The target was a transaldolase from Actinomyces.

Target sequence: MKRTIFLDSASLRDIAYAEEVGCVGGITMNPSLLAREHVVDVIDHLRNIVHMFSGTIMYQPIALENGYLEDAQRALELDSERICIKVPPLARYMPIARRLKTDGYAVALTAVTTGEQIAIAGAINANYIIPYVDRAANDHRGSDNIVNEIMTYGTGDIPVIAASVKTMQQLSECYFQGAYAVSTSMKVIEELLSEDMAIEAMQSFDLEYNHD

Starting minibinder sequence: MSEKHKKIVERIEKAPNPAEVLKAWIEYLAEQAAENGGELSEDQAEYLAELVEILEEYEERNS

Folding the sequences together gives this model.
């Protein structure tokens, strides 16, 4: 499985960039990102995304108290092959995750803060596991080595999409430890595609070829 | 227009309410043109014109 990067955004402008440039393997979003975009009708917003983006779409239902399964099912009706449902590692959501898997849908275990939670991802037959790297490292209850622990405890069977990645150092360490992908901001993705050393090399090639 | 851009247009045209998607894409292309000193390649100019035309037709039908 080739490594990739995910865009963490609910912005249609950001998603147009991602599709046009072809630089990401998927997108993730959450209720906070949807709120920042002032999204009122989430299913309609997802419908827009399905028609503009060709990669994996990772959705966390906004109906956190009641209707999580129904929200997930409405989202999956838009495109069950590209949409993956994110569920947190909490007891009340595990029957929902298992139901979605039994129905043939993709599920990711998200908001993971300890390495041993890979066992929960295994028990529900999750397609992905999404650790919150920075958040786990900055809370005494979380692991400060979470991607490495997940990869070691789980023997690499479930792809890791590292989220809550705040720095380039964290991003680099996630890939070194075996993450399948990092989900990160538009700013970080743009920074990766505008490296000064690459720009300088291209300018040098142009000057040398054109004999000035 | 490139095959890539043709495929994107086809997907957008299948949307039941394409206006927000079209506006987002037009905004992206306009920002790219501004970063390049207002220059667009022939393919980019044709692509942008197609997106604008589709948006105008949609808004006219739904006015």
């Amino acid at each position: 499985m080739k490594r990739t990067i995910f865009l963490d955004s609910a912005s249609l402008r950001d998603i147009a960039y991602a599709e046009e440039v072809g630089c990401v393997g998927g997108i993730t979003m959450n209720p906070s990102l949807l709120a920042r975009e002032h999204v009122v009708d989430v299913i309609d917003h997802l419908r827009n995304i399905v028609h503009m983006f060709s990669g994996t779409i990772m959705y966390q239902p906004i109906a956190l108290e009641n209707g999580y399964l129904e929200d997930a099912q409405r989202a999956l009706e838009l495109d069950s092959e590209r949409i993956c449902i994110k569920v947190p590692p909490l007891a009340r959501y595990m029957p929902i995750a298992r139901r979605l898997k039994t129905d043939g849908y993709a599920v990711a275990l998200t908001a993971v803060t300890t390495g041993e939670q890979i066992a929960i991802a295994g028990a529900i037959n999750a397609n992905y596991i999404i650790p919150y790297v920075d958040r786990a490292a900055n809370d005494h209850r979380g692991s400060d080595n979470i991607v490495n622990e997940i990869m070691t405890y789980g023997t690499g069977d479930i792809p890791v999409i590292a989220a809550s990645v705040k720095t380039m150092q964290q991003l680099s360490e996630c890939y070194f430890q075996g993450a399948y992908a990092v989900s990160t901001s538009m700013k970080v993705i743009e920074e990766l595609l505008s490296e000064d050393m690459a720009i300088e090399a291209m300018q040098s090639f142009d000057l040398e070829y054109n004999h000035d | 227009m490139s095959e890539k851009h043709k495929k994107i247009v086809e997907r957008i045209e299948k949307a039941p309410n394409p206006a927000e998607v079209l506006k987002a894409w037009i905004e992206y292309l306009a920002e790219q043109a501004a970063e390049n000193g207002g220059e667009l390649s022939e393919d980019q100019a044709e692509y942008l014109a197609e997106l604008v035309e589709i948006l105008e037709e949609y808004e006219e039908r739904n006015s």

All structures and binding changes described here were predicted by computer, not measured in the laboratory.

Step 1 put threonine in place of Ile8, which lay in the binder's first helix and packed against target Glu19. The mutation rendered the binder less potent in the prediction, and no reliable binding pose emerged. Threonine, being smaller and more polar, probably covered the aliphatic part of the glutamate less well.

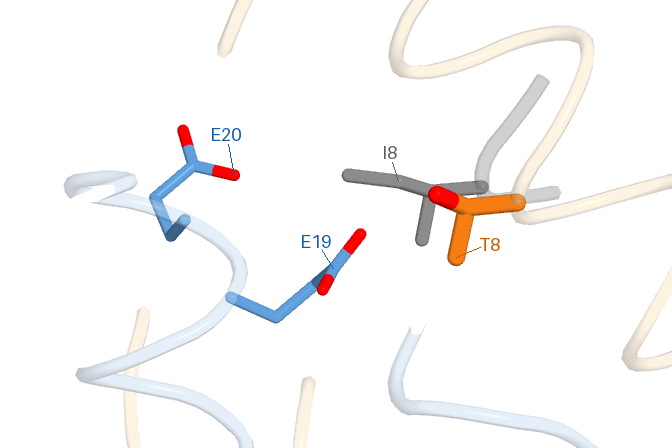
Threonine in place of binder Ile8 near target Glu19 and Glu20, with the old side chain gray, the new one orange and target residues blue. Only one of the repeated predictions is pictured each time, with dashes for its possible hydrogen bonds; the text goes by what most predictions agree on, which may be fewer bonds.

Step 2 put asparagine in place of binder His5, a first-helix residue hydrogen-bonded to target Glu20. Against the running best, the variant's predicted binding was judged far worse, and its placement was uncertain. Asparagine can also donate hydrogen bonds, but may have lacked the necessary reach or geometry.

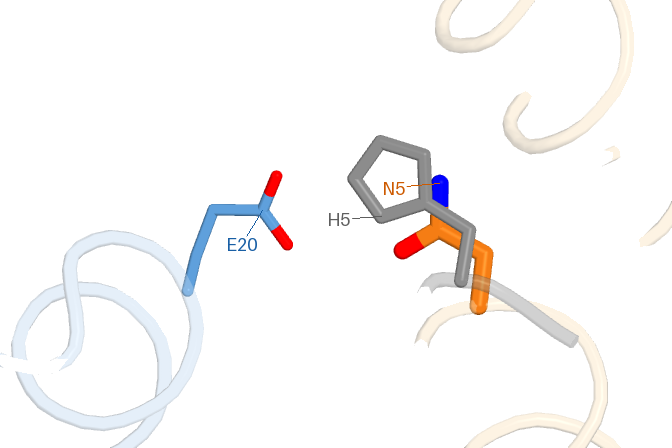
Asparagine in place of binder His5, with target Glu20.

Step 3 combined asparagine in place of Lys4, threonine in place of Ala15 and tryptophan in place of Glu31. Lys4, in the first helix, had packed against target Glu20 and hydrogen-bonded to its backbone. Ala15, in the following loop, had rested on target His51, and Glu31, in the second helix, had formed a salt bridge with target Arg13. Together the mutations were expected to lower affinity sharply. No dependable pose was found, and although the charges removed may have mattered, the loss could not be assigned to one mutation.

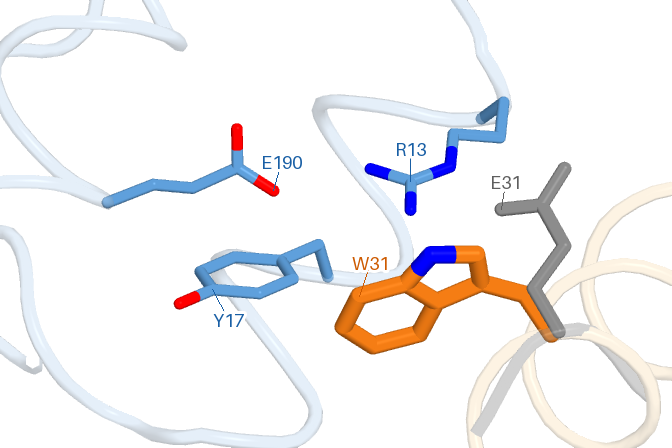
Tryptophan in place of binder Glu31, overlaid on the earlier design's pose, with target Arg13, Tyr17 and Glu190.

Step 4 introduced histidine in place of both Lys4 and Lys14, and valine in place of Ala24. Lys4 had engaged target Glu20, Lys14 had only grazed target His51, and Ala24, in the second helix, had packed against target Leu12. These mutations rendered the modelled binder far less potent, with no well-defined pose. Histidine's shorter reach or crowding by the branched valine could have been responsible.

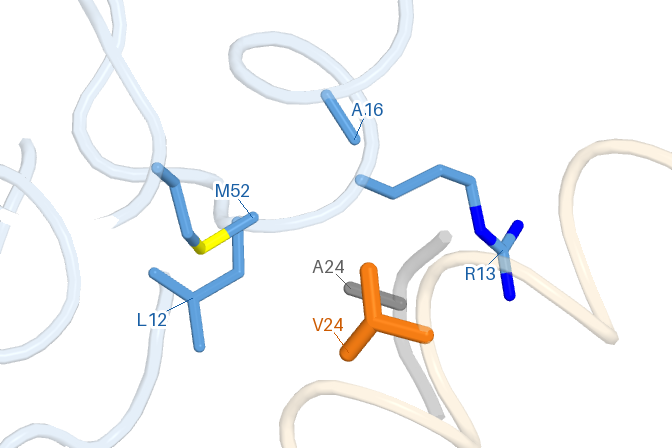
Valine in place of binder Ala24, with target Leu12, Arg13, Ala16 and Met52.

Step 5 tested asparagine alone in place of Lys4, the binder residue lying along target Glu20. Predicted binding was judged worse than that of the running best, and the pose was unreliable. A long, positively charged side chain probably suited this acidic site better. The loss was smaller than in step 3, suggesting that the other mutations there had added to it.

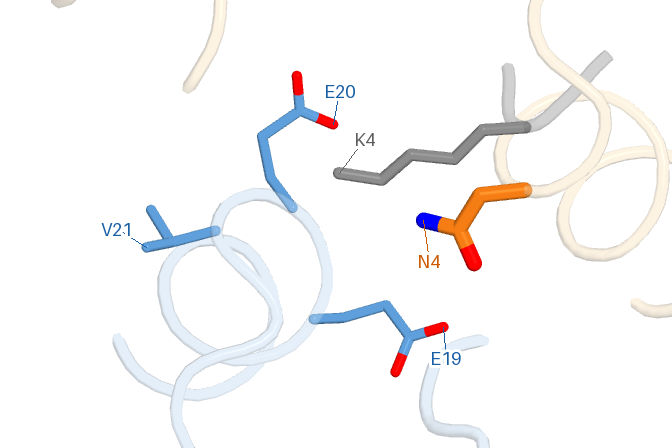
Asparagine in place of binder Lys4, with target Glu19, Glu20 and Val21.

Step 6 put proline in place of both Ile8 and Lys14, and glutamate in place of Gln32. The first two had contacted target Glu19 and, marginally, His51, while Gln32, in the second helix, had no consistent partner. The combination was expected to lower affinity greatly and gave no trustworthy pose. Proline cannot donate a backbone hydrogen bond and may have distorted the first helix, though no mutation was isolated.

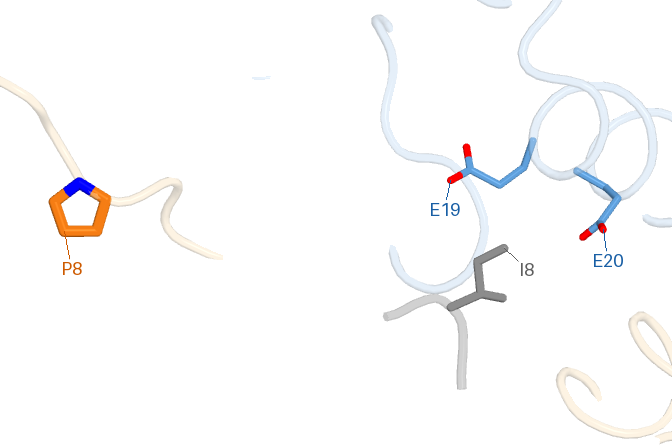
Proline in place of binder Ile8, overlaid on the earlier design's pose, with target Glu19 and Glu20.

Step 7 put glutamine in place of Ala15, the binder loop residue resting on target His51. This rendered the binder far less potent in the model, which could not place it with confidence. The loop may have sat too close to the target to admit a larger side chain, consistent with the threonine-containing variant of step 3.

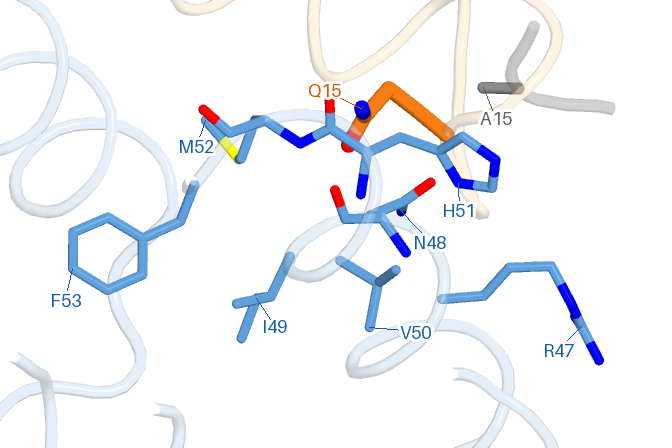
Glutamine in place of binder Ala15, overlaid on the earlier design's pose, with target Arg47 through Phe53.

Step 8 altered the second helix, with glycine in place of Glu20, methionine in place of Ala24 and asparagine in place of Trp25. Binder Glu20 had brushed target Leu12 and Asn48, Ala24 had met Leu12, and Trp25 had covered target Ala16, Glu19 and Met52. The variant's computed binding was judged far worse, and no pose was established. Loss of the aromatic ring, added bulk at position 24 and helix weakening by glycine were all plausible causes.

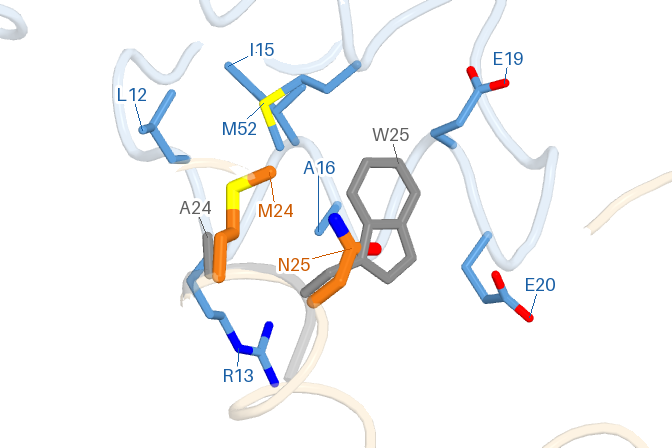
Methionine in place of binder Ala24 and asparagine in place of Trp25, overlaid on the earlier design's pose, with target Leu12, Arg13, Ile15, Ala16, Glu19, Glu20 and Met52.

Step 9 put phenylalanine in place of Asn17, a binder loop residue in faint contact with target Asn48. The mutation was expected to lower affinity substantially and left the pose unresolved. So slight a contact did not explain the result. Asparagine often caps the start of a helix, and may have done so here.

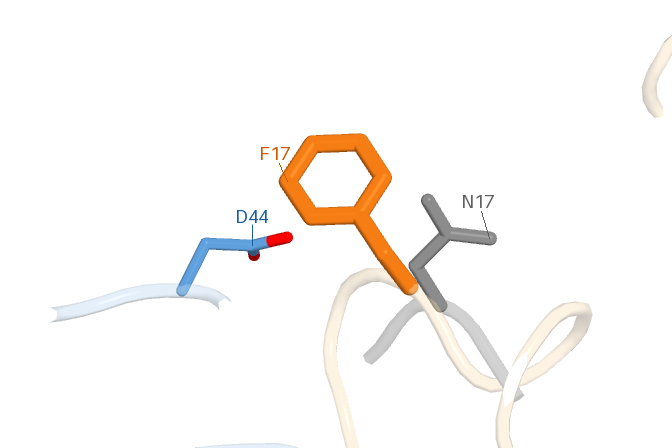
Phenylalanine in place of binder Asn17, with target Asp44.

Step 10 put phenylalanine in place of Trp25, whose ring lay on target Ala16, Glu19 and Met52. The mutation rendered the binder far more potent in the prediction, and the variant became the running best. Phe25 kept those contacts and also packed against target Glu20. Elsewhere, new salt bridges joined binder Lys4 to target Glu20 and binder Glu27 to target Arg13. The smaller ring probably preserved the hydrophobic packing while letting the helices seat better.

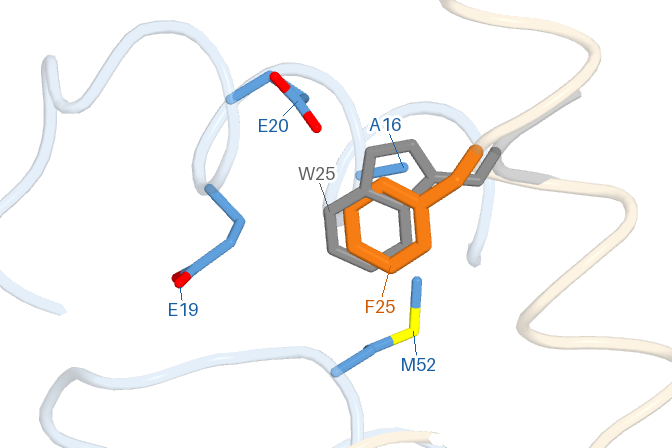
Phenylalanine in place of binder Trp25, with target Ala16, Glu19, Glu20 and Met52.

Step 11 combined serine in place of Ala24, aspartate in place of Phe25 and histidine in place of Glu31. These residues had respectively met target Leu12, covered the patch around target Ala16 and Met52, and paired with target Arg13. Predicted binding was judged far worse than that of the running best, with no credible pose. An aspartate facing a hydrophobic patch bordered by glutamates was a likely liability, but was not tested alone.

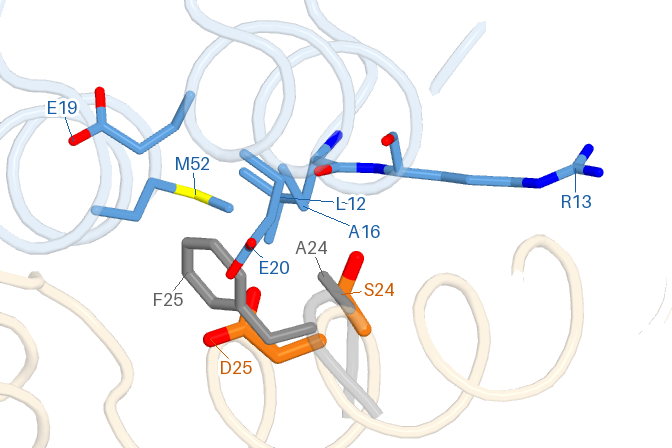
Aspartate in place of binder Phe25 and serine in place of Ala24, overlaid on the earlier design's pose, with target Leu12, Arg13, Ala16, Glu19, Glu20 and Met52.

Step 12 put isoleucine in place of both Arg11 and Tyr28, and tryptophan in place of Phe25. Arg11, in the first helix, had formed a salt bridge with target Glu19, packed on His51 and made backbone-mediated hydrogen bonds with His51 and Met52. Tyr28, in the second helix, had lain against target Tyr17 and Glu20, and Phe25 against the Ala16 patch. The mutations were expected to lower affinity steeply, and the binder could not be placed reliably. Restoring tryptophan presumably undid step 10, and isoleucine could not supply arginine's polar side-chain contacts, but the separate effects were unknown.

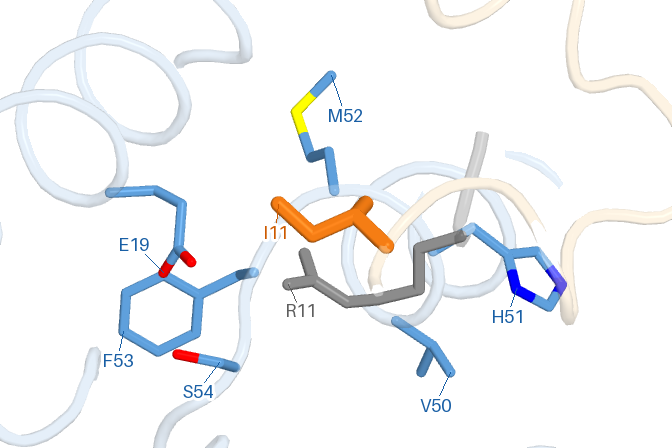
Isoleucine in place of binder Arg11, with target Glu19 and Val50 through Ser54.

Step 13 introduced isoleucine in place of Val21 and methionine in place of both Tyr28 and Gln32, all in the second helix. Val21 had packed against target Asn48 and Met52, Tyr28 had met target Tyr17 and Glu20, and Gln32 had lacked a lasting contact. The mutations rendered the modelled binder more potent, and all three were carried forward in the new running best.

Ile21 kept valine's partners, Met28 added target Ala16 to those of tyrosine, and Met32 reached target Tyr17. Binder His5 now packed against target Glu20, and binder Glu20 hydrogen-bonded to target Asn48. However, Phe25 lost its contact with target Glu20, binder Glu27 disengaged from target Arg13, and binder Glu35 approached the like-charged target Glu190. Broader hydrophobic coverage may have outweighed these costs, although no single mutation could be credited.

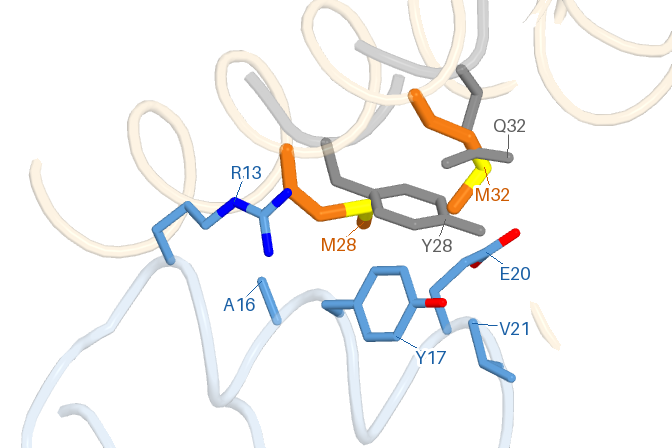
Methionine in place of binder Tyr28 and Gln32, with target Arg13, Ala16, Tyr17, Glu20 and Val21.

Step 14 put threonine in place of Lys14, glutamine in place of Ile21 and phenylalanine in place of Met32. The old residues had respectively skimmed target His51, packed against target Asn48 and Met52, and rested on target Tyr17. The variant's computed binding was judged far worse, and its pose was uncertain. A polar amide beside Met52 or a rigid ring beside Tyr17 may have fitted poorly, but the causes were not separable.

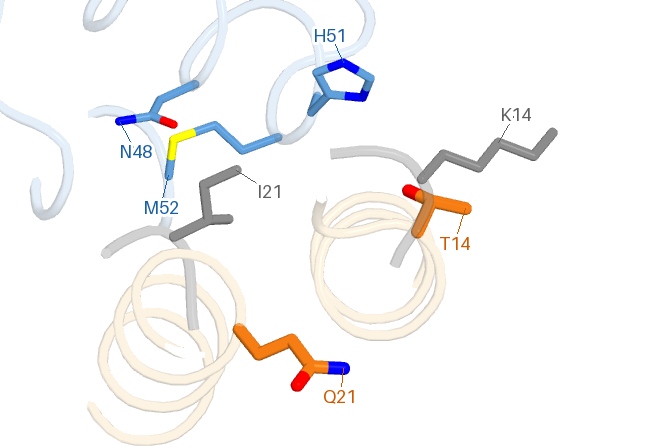
Glutamine in place of binder Ile21 and threonine in place of Lys14, overlaid on the earlier design's pose, with target Asn48, His51 and Met52.

Step 15 combined aspartate in place of Glu31, alanine in place of Glu35 and lysine in place of Glu53. Glu31 had paired with target Arg13, Glu35 had sat near target Glu190, and Glu53, in the third helix, had made no regular contact. The mutations were expected to leave affinity about intact, and the running best was retained. Asp31 kept the salt bridge and packed against Arg13, while Ala35 and Lys53 made no persistent contacts. Removing the like-charge pairing brought no evident benefit.

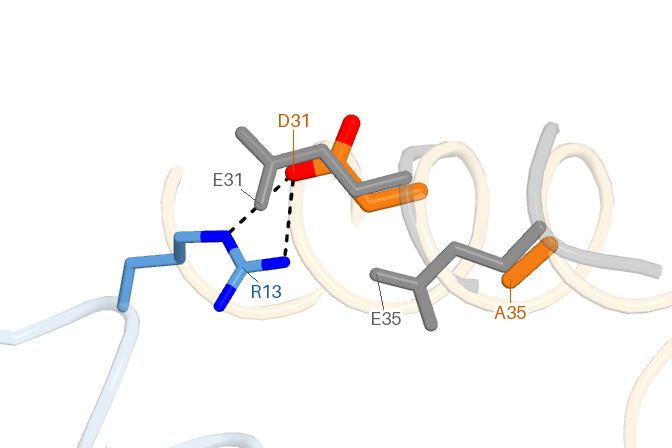
Aspartate in place of binder Glu31 and alanine in place of Glu35, with target Arg13.

Step 16 tested aspartate alone in place of Glu31, the binder's salt-bridge partner for target Arg13. It rendered the binder neither appreciably more nor less potent in the prediction and was not adopted. Asp31 again paired with and packed against Arg13, whose flexible side chain could apparently accommodate either acid.

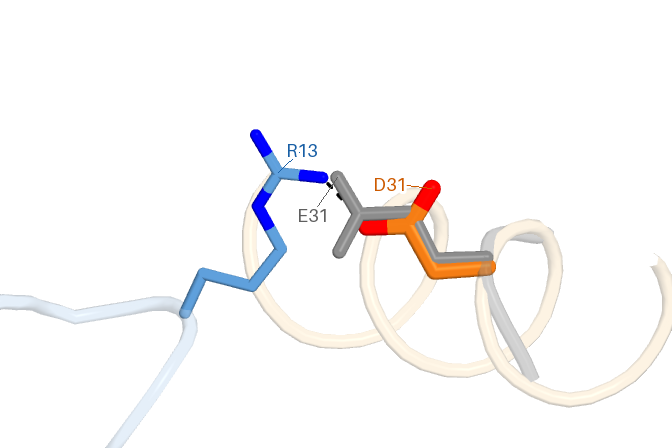
Aspartate in place of binder Glu31, with target Arg13.

The best design overall was that of step 13, carrying Ile21, Phe25, Met28 and Met32. Its interface was modelled with confidence, and its predicted binding was far better than that of the starting design.

Final sequence: MSEKHKKIVERIEKAPNPAEILKAFIEMLAEMAAENGGELSEDQAEYLAELVEILEEYEERNS

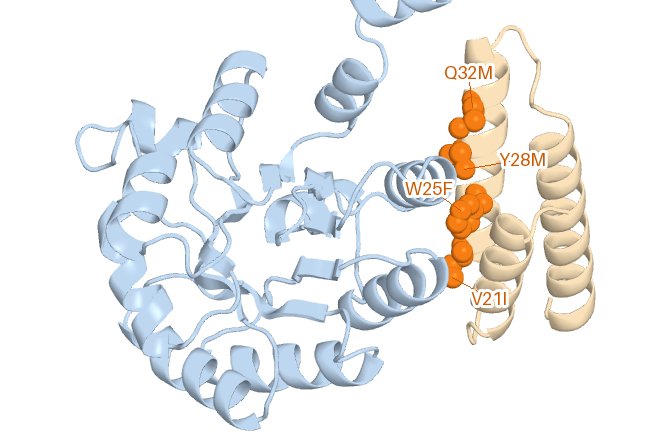
The whole final complex, with the target pale blue, the binder pale orange and side chains differing from the start as orange spheres.

Overall, the predictions favored a hydrophobic face on the binder's second helix, laid over target Leu12, Ala16, Tyr17 and Met52. The clearest gain came from phenylalanine rather than tryptophan at position 25, with Ile21, Met28 and Met32 helping as a group and Ala24 remaining small. Target Glu19 and Glu20 were best met by Lys4, His5, Ile8 and Arg11 of the first helix, with third-helix Gln44 also hydrogen-bonding to that Glu20 in the final model. Target Arg13 accepted either acidic residue at binder position 31.

The predictions disfavored shorter polar residues at binder positions 4, 5 and 8, and bulkier replacements for Ala15 or Asn17 in the loop. Prolines in the first helix and polar residues at positions 21 or 25 also appeared best avoided, although that evidence came only from combined mutations.